# Designing a nanobody against a CHRD domain-containing protein

The target is a CHRD domain-containing protein from Oceanobacillus.

Target sequence: MYNDHFFMTQLTGSKEVPPVHTNADGLALFHFDTRKNMIRFRLDVNDIGPITQANIHLGNRNIVGPIVAIIFEPEYSQTISGKKVIEGVIRERDLVGPLSGKSLSELIREMKVGKAFVNIQTSRYPKGEVRGKISQN

Starting nanobody, numbered sequentially along the chain: QVQLQESGGGLVQPGGSLRLSCAASGDVDSILLMGWYRQSPGKQRELVATIMPTGLAAHVYSVKGRFTISRENAKNAWYLQMNSLKPEDTGVYYCHAMQSFDYQSWGQGTQVTVSS

Predicted complex (target, then binder):
């Protein structure tokens, strides 16, 4: 019998702080696998500019808070833009900032209360092109 | 295993509406996420909309405000209401179910054609 901690966010420019005018959008999915003690994720992006980093931040709809996980960085000379699916995992050792040295359950708690956000930074929008609040299923 | 069957496609004029339906059978209690994808001629299959069992939904920008995904848990079904259809919405629409990140199910596809 498995607990299923599944989370989702829609990523848009209108949710950036300040809002960004872009046709880019995306979907981020997260699954906390308690047995393996990891969060699996999938980013499905469309019309995105060249990605420089994708992160999870603490914050609220009006405030960009500290990064707590870096979930994607392209390799040197690699360009990820347009339409792409990006998958990976977050382990406890991958937590940074205020959650450094904390359990994945603490990140999950922030997701449950609506204080965790995905932000995708691009060359054109170094502070972020699309953003979304992570919500529980 | 989960089997998916789409219906509701067809030919419609620009500005028209269609409602796609997806019926799921098999291990339906394993479904964590439901959705619709489409494939236009010469392009890759792309996400259109997705919905969780709780009703939390997301729509891609190009269809926001025109398309609405919905679900009916008692029937193991989900729907895509497509309004204000444009020629660029033409393509094969696939229903989609995710049981895990490693296990997903697809329907056979239903054609939607928007032309005068």

All structures here are computed, and the effect of each change is inferred from a model's assessment of the interface, not from measurement.

## 1. Threonine 54 to proline

In the binder's CDR2 loop, Thr54 hydrogen-bonds to the target's last residue, Asn137. What happens if proline takes its place?

Prediction: A gain, and this variant becomes the incumbent. Pro54 rests against Asn137 without the hydrogen bond, while binder Glu46 forms a salt bridge with target Lys83. A stiffer loop may be worth more than the lost bond.

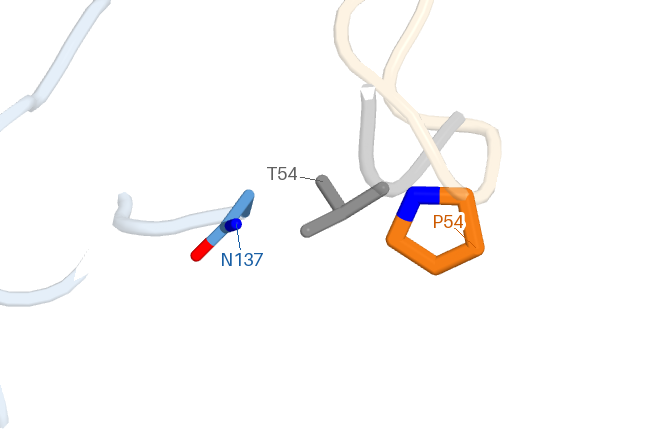
Threonine 54 to proline beside Asn137, with the old side chain gray, the new one orange and target residues blue. Only one of the repeated predictions is pictured each time, with dashes for its possible hydrogen bonds; the text goes by what most predictions agree on, which may be fewer bonds.

## 2. Methionine 52 to serine, proline 53 to histidine, serine 100 to tyrosine

In CDR2, Met52 lies against the target's Phe6, Met8, Gln136 and Asn137, and Pro53 grazes Asn137. Ser100 in CDR3 has no regular partner. How do these three changes fare?

Prediction: The variant falls far behind, and the model cannot place it reliably. Losing methionine's hydrophobic contacts or adding two rings could be responsible.

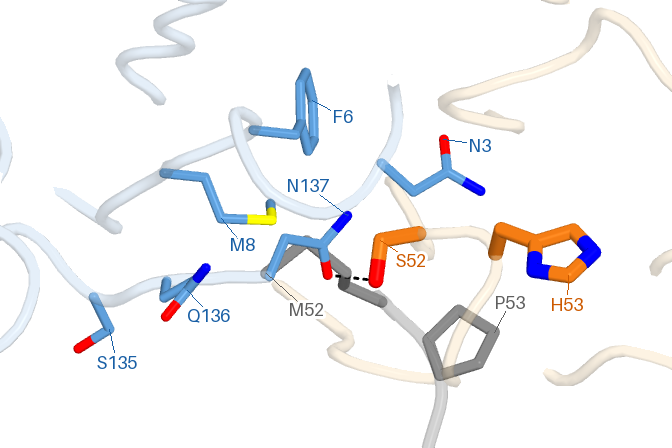
Methionine 52 to serine and proline 53 to histidine, near target Phe6, Met8 and Asn137.

## 3. Threonine 50 to proline, phenylalanine 101 to leucine

Thr50 in CDR2 touches target Leu27. Phe101 in CDR3 sits among the target's Phe6, Leu29, His31, Arg40, Phe41 and Arg42. What do proline and leucine do here?

Prediction: A large loss, with no dependable binding arrangement. Proline may distort the backbone, and leucine lacks the flat ring that covered this patch. Their effects cannot be separated.

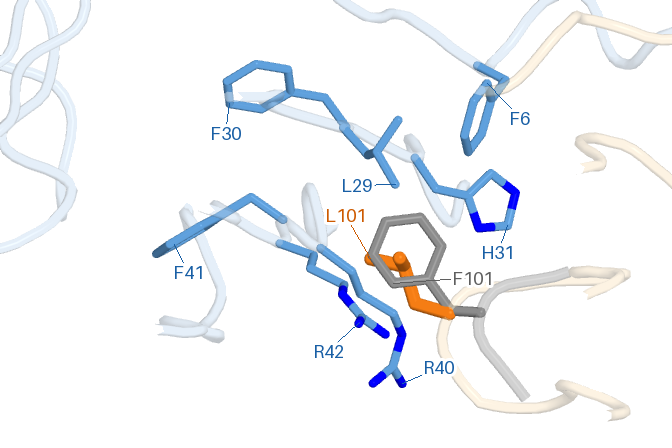
Phenylalanine 101 to leucine among target Phe6, Leu29, His31 and Arg40 to Arg42.

## 4. Threonine 50 to glycine

What follows if the binder's Thr50, the neighbor of target Leu27, loses its side chain?

Prediction: This is expected to be a much weaker binder. Gly50 makes no lasting contact, although binder Leu47 now meets target Asp44. Threonine probably both covers Leu27 and steadies the base of CDR2.

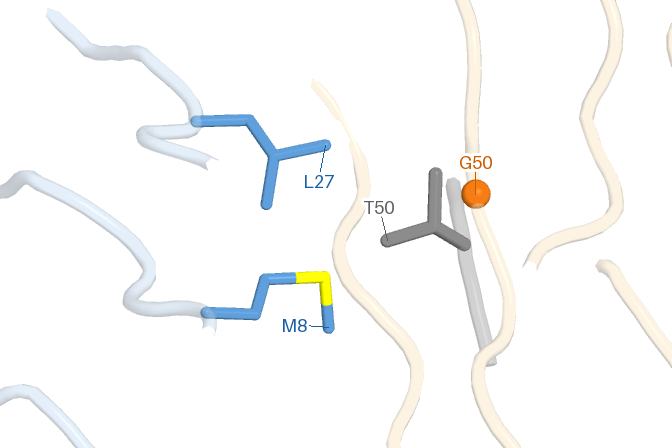
Threonine 50 to glycine, with target Met8 and Leu27.

## 5. Alanine 58 to glutamine, serine 100 to tryptophan

The binder's Ala58, in CDR2, sits against target Gln10, while Ser100 has no settled contact. What is the effect of enlarging both?

Prediction: Affinity is predicted to fall sharply, and the binder's placement becomes uncertain. Crowding at either position is plausible.

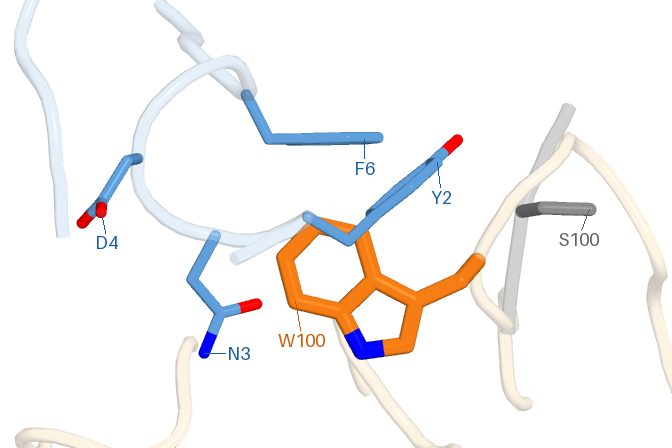
Serine 100 to tryptophan, laid onto the earlier pose near target Tyr2, Asn3, Asp4 and Phe6.

## 6. Phenylalanine 101 to histidine

The binder's Phe101 spans target Phe6, Leu29, His31 and Arg40 to Arg42. How does a different aromatic ring compare?

Prediction: It comes out far behind, with no trustworthy model of the complex. Histidine is smaller and more polar, so the patch seems to need a broad hydrophobic surface, which aromaticity alone does not supply.

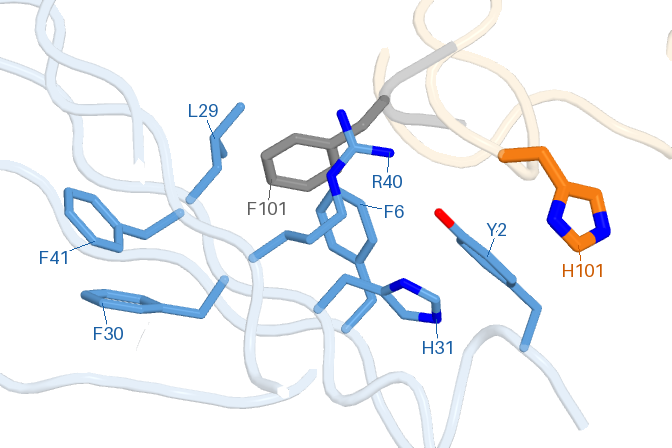
Phenylalanine 101 to histidine, laid onto the earlier pose near target Phe6, Leu29, His31 and Arg40.

## 7. Proline 53 to alanine

The binder's Pro53 only brushes target Asn137. What does alanine do there?

Prediction: It is predicted to improve binding and joins the incumbent. Ala53 settles against Asn137 as binder Met52 and Pro54 let go of it. Binder Leu56 reaches target Gln136, and the salt bridge to Lys83 disappears. Removing one of two consecutive prolines may let the loop fit the target's tail better.

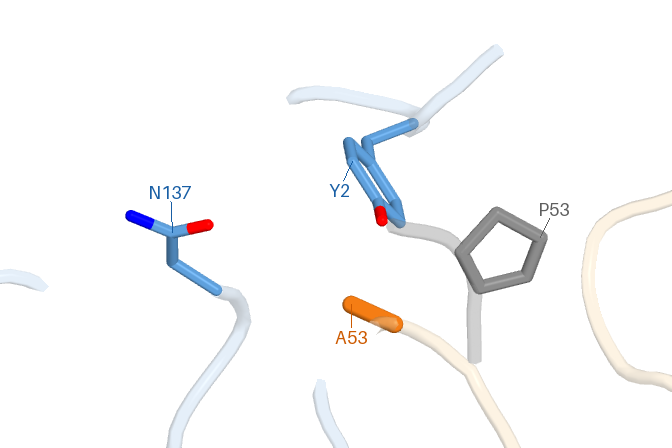
Proline 53 to alanine, with target Tyr2 and Asn137.

## 8. Proline 54 to asparagine

The binder's Pro54 now has no consistent contact with the target. How does a polar amide compare?

Prediction: Binding is predicted to weaken. Asn54 hydrogen-bonds to the backbone of target Gln136 and touches Asn137, but binder Met52 leaves Phe6, Phe7 and Gln136 for Asn137. In this loop, the new bond apparently fails to repay the lost packing.

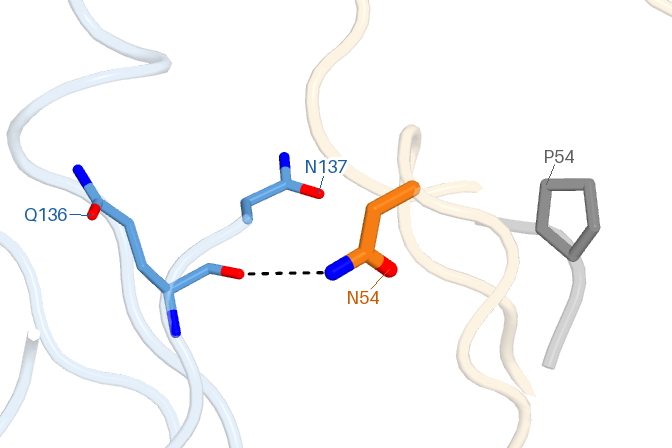
Proline 54 to asparagine near target Gln136 and Asn137, with the old binder laid onto the new pose.

## 9. Proline 54 to serine

What about a small hydroxyl side chain in place of the same unpartnered proline?

Prediction: The loss is large. Ser54 hydrogen-bonds to target Asn137, and binder Met52 moves from Gln136 to Asn137, while binder Leu56 loses Ser135 and Gln136. Threonine, asparagine and serine have each bonded to the tail yet trailed proline, suggesting that loop shape matters more.

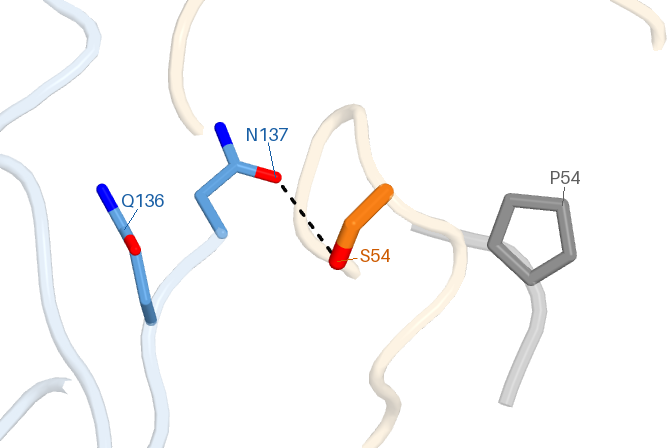
Proline 54 to serine near target Gln136 and Asn137, with the old binder laid onto the new pose.

## 10. Aspartate 102 to glycine

Asp102 in CDR3 forms a salt bridge with target Arg40. What happens with glycine instead?

Prediction: Predicted affinity drops steeply, and no reliable pose emerges. Glycine removes the charge pairing and may also loosen the loop right beside the binder's Phe101.

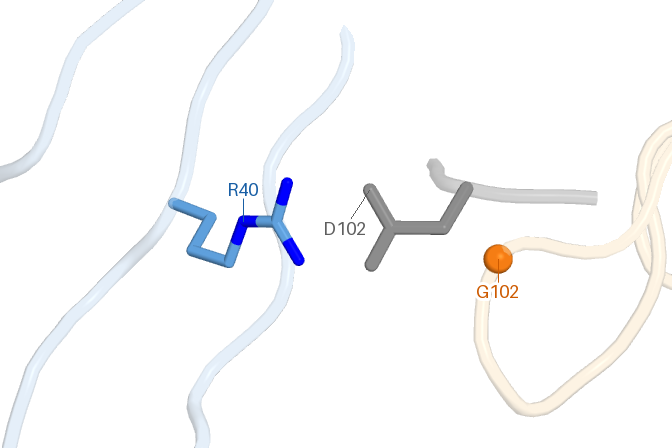
Aspartate 102 to glycine, laid onto the earlier pose beside target Arg40.

## 11. Leucine 56 to phenylalanine

Leu56 in CDR2 contacts the target's Met8, Ser135, Gln136 and Asn137. How does a larger hydrophobic residue fare?

Prediction: The variant comes out behind. Phe56 keeps the same partners, but binder Met52 loses Phe7 and Gln136, perhaps nudged by the ring. New contacts, from binder Glu46 to target Lys83 and binder Gln104 to target Arg42, do not compensate.

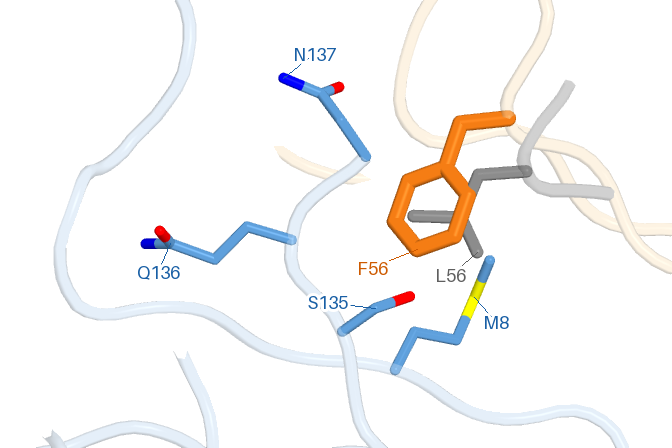
Leucine 56 to phenylalanine, with target Met8 and Ser135 to Asn137.

## 12. Leucine 32 to isoleucine, alanine 57 to threonine, glutamine 104 to glutamate

Leu32 in CDR1 lies against target Asn3 and Phe6. Ala57 in CDR2 skims Met8 and Gln10, and Gln104 in CDR3 just reaches Arg42. What do the three changes do together?

Prediction: A gain, and all three are carried forward. Ile32 and Thr57 keep their predecessors' contacts, while Glu104 forms a salt bridge with Arg42. Binder Met52 loses Gln136, and Phe101 loses Phe6. The charge pair is an appealing explanation, but no variant isolates it.

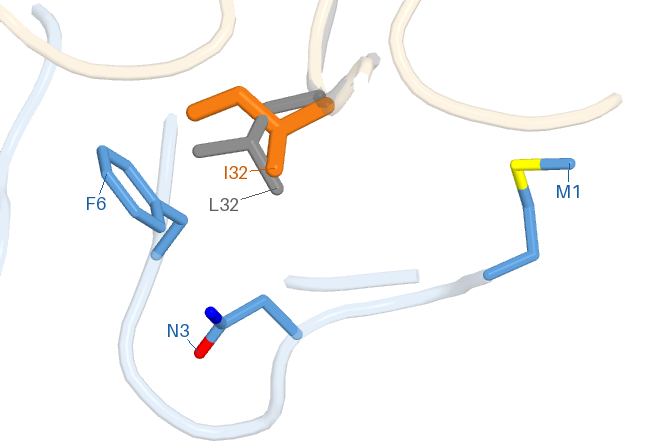
Leucine 32 to isoleucine, with target Met1, Asn3 and Phe6.

## 13. Methionine 52 to proline, proline 54 to asparagine

The binder's Met52 rests on target Phe6 and Met8, and Pro54 has no steady partner. What if the loop's proline moves two places earlier?

Prediction: This is expected to be a stronger binder, and it becomes the incumbent. The pose shifts, with Pro52 against target Asn137 and Asn54 lightly touching Asn3. Binder Ile32 gains Tyr2, Leu33 gains Met8, and framework Tyr37 hydrogen-bonds to Asp44. Binder Thr50, Ala53 and Leu56 release Leu27, Asn137 and Met8, respectively.

Asn54 alone was a predicted loss, so its effect seems to depend on context. Pro52 may supply the rigidity that Pro54 once gave.

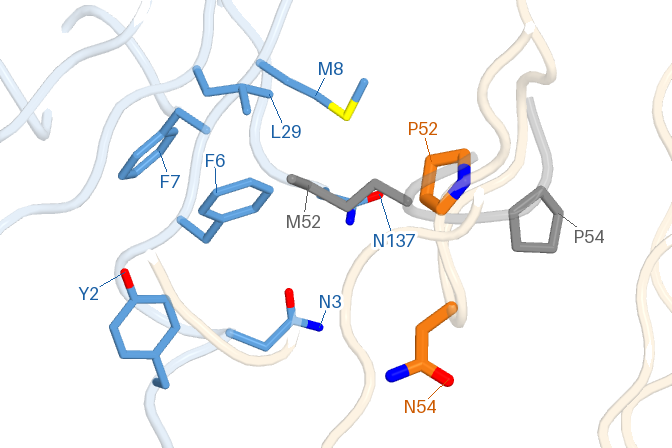
Methionine 52 to proline and proline 54 to asparagine, near target Asn3, Phe6, Met8 and Asn137.

## 14. Isoleucine 32 to valine

The binder's Ile32 contacts target Tyr2, Asn3 and Phe6 and makes a backbone hydrogen bond with Asn137. What does trimming one carbon do?

Prediction: Essentially no change, so the incumbent keeps isoleucine. Val32 touches the same three residues without the hydrogen bond, suggesting that either branched side chain suffices.

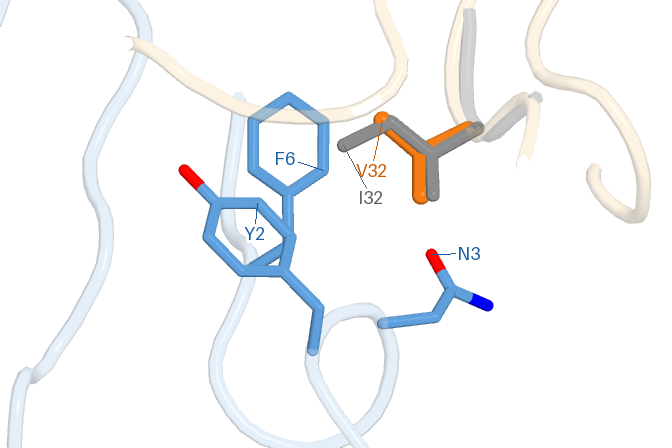
Isoleucine 32 to valine, with target Tyr2, Asn3 and Phe6.

## 15. Proline 52 to isoleucine, serine 100 to aspartate, aspartate 102 to asparagine

The binder's Pro52 touches target Asn137, Ser100 now touches Tyr2, and Asp102 pairs with Arg40. How does the design respond to changing all three?

Prediction: The changes are predicted to impair binding severely. In a shifted pose, Ile52 meets Met8 and Leu29, Asp100 only grazes Arg40, and Asn102 has no stable partner. Binder Tyr37 and Thr50 gain contacts, but Ile32 and Leu33 lose some. The relocated charge does not restore the salt bridge, though any of the changes may contribute.

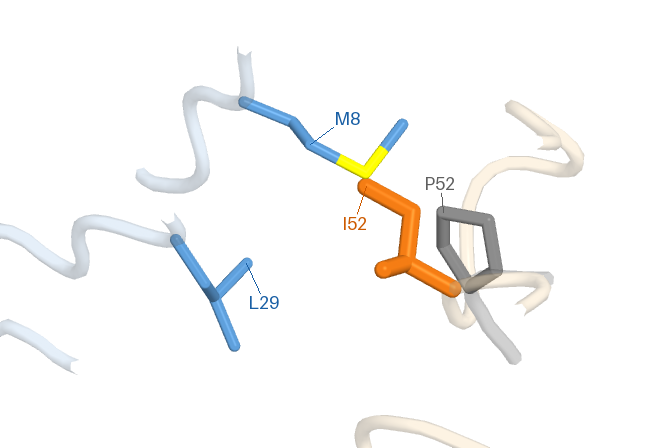
Proline 52 to isoleucine near target Met8 and Leu29, with the old binder laid onto the new pose.

## 16. Phenylalanine 101 to proline

The binder's Phe101 covers target Leu29 to His31 and Arg40 to Arg42, and makes a backbone hydrogen bond with Tyr2. What does proline do here?

Prediction: It brings a large predicted loss. Pro101 reaches only Phe6 and His31, while binder Ile32 loses Asn3 and Met98 loses Phe6. Proline is probably too compact to span the patch, and it has no backbone NH to donate.

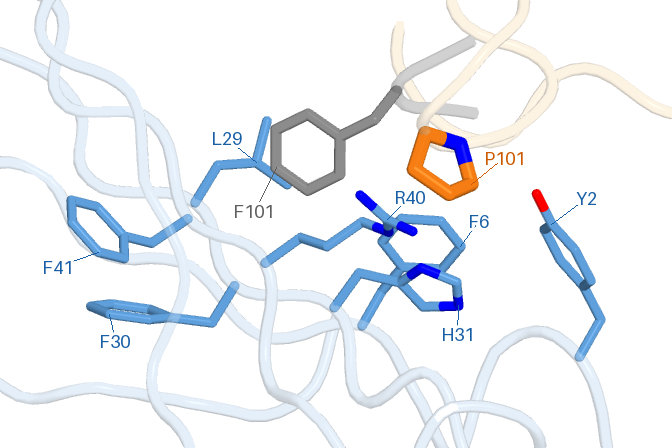
Phenylalanine 101 to proline, with target Tyr2, Phe6, Leu29, His31 and Arg40.

## 17. Aspartate 102 to glutamate

How does lengthening the binder's Asp102, the salt-bridge partner of target Arg40, affect the design?

Prediction: The two designs are about level, and aspartate stays. Glu102 keeps the salt bridge, so charge appears to matter more than length.

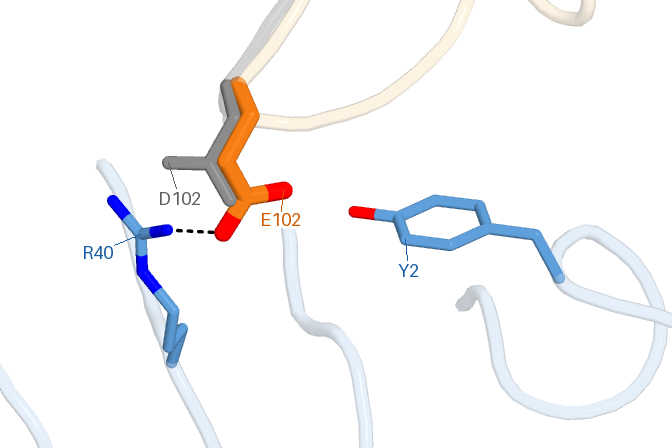
Aspartate 102 to glutamate, with target Tyr2 and Arg40.

## 18. Glycine 55 to leucine, serine 100 to tyrosine, aspartate 102 to glutamate

Gly55 in CDR2 has no regular target contact, Ser100 lies against target Tyr2, and Asp102 pairs with Arg40. What comes of enlarging all three?

Prediction: The variant lands far behind, and the model cannot settle on a placement. Glu102 was neutral alone, so suspicion falls on Leu55, which could strain the loop, or Tyr100, which could crowd the target's N-terminal helix.

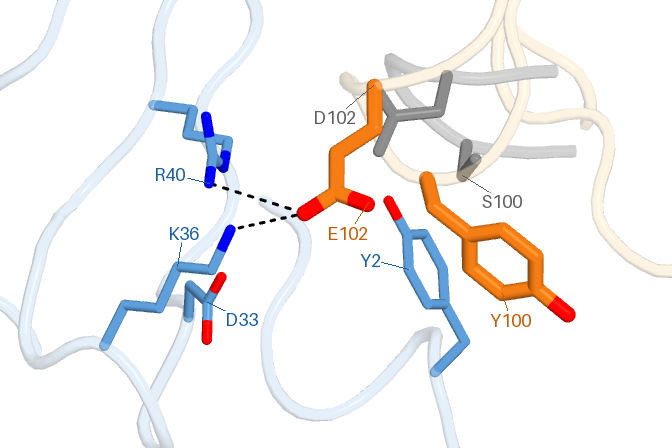
Aspartate 102 to glutamate and serine 100 to tyrosine, near target Tyr2, Asp33, Lys36 and Arg40.

## What does this target want from a binder?

The best design is variant 13, with a confidently modelled interface and far stronger predicted binding than the start. It carries Ile32, Pro52, Ala53, Asn54, Thr57 and Glu104.

Final sequence: QVQLQESGGGLVQPGGSLRLSCAASGDVDSIILMGWYRQSPGKQRELVATIPANGLTAHVYSVKGRFTISRENAKNAWYLQMNSLKPEDTGVYYCHAMQSFDYESWGQGTQVTVSS

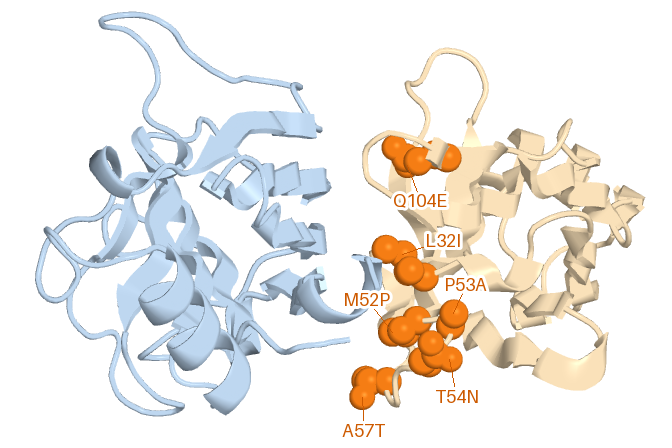
The final complex, with the target pale blue, the binder pale orange and side chains that differ from the start as orange spheres.

The predictions favor phenylalanine at binder position 101, spread across the target's strands around Leu29, His31 and Arg40 to Arg42. Beside it, they favor either aspartate or glutamate at 102 to pair with Arg40. Glu104 pairs with Arg42, though its own contribution is untested.

Isoleucine or valine at binder position 32 suits target Tyr2, Asn3 and Phe6, while binder Leu33 and Met98 cover the hydrophobic patch of Phe6, Met8 and Leu29. Binder Tyr37, Leu47 and His59 to Ser62, never varied, add packing and hydrogen bonds around target Gln10, Asp25, Leu27, Asp44 and Asn46.

In CDR2, shape appears to count for more than side-chain hydrogen bonds to the target's tail. The predictions favor Ala53 with a proline nearby, best as Pro52 with Asn54, and they preferred threonine to glycine at 50 and leucine to phenylalanine at 56 in the earlier pose.

They argue against shrinking the binder's Phe101, making it polar, or removing the charge at 102. Large rings at 100 also warrant caution: every variant carrying one fell far behind in the prediction, although always alongside other changes.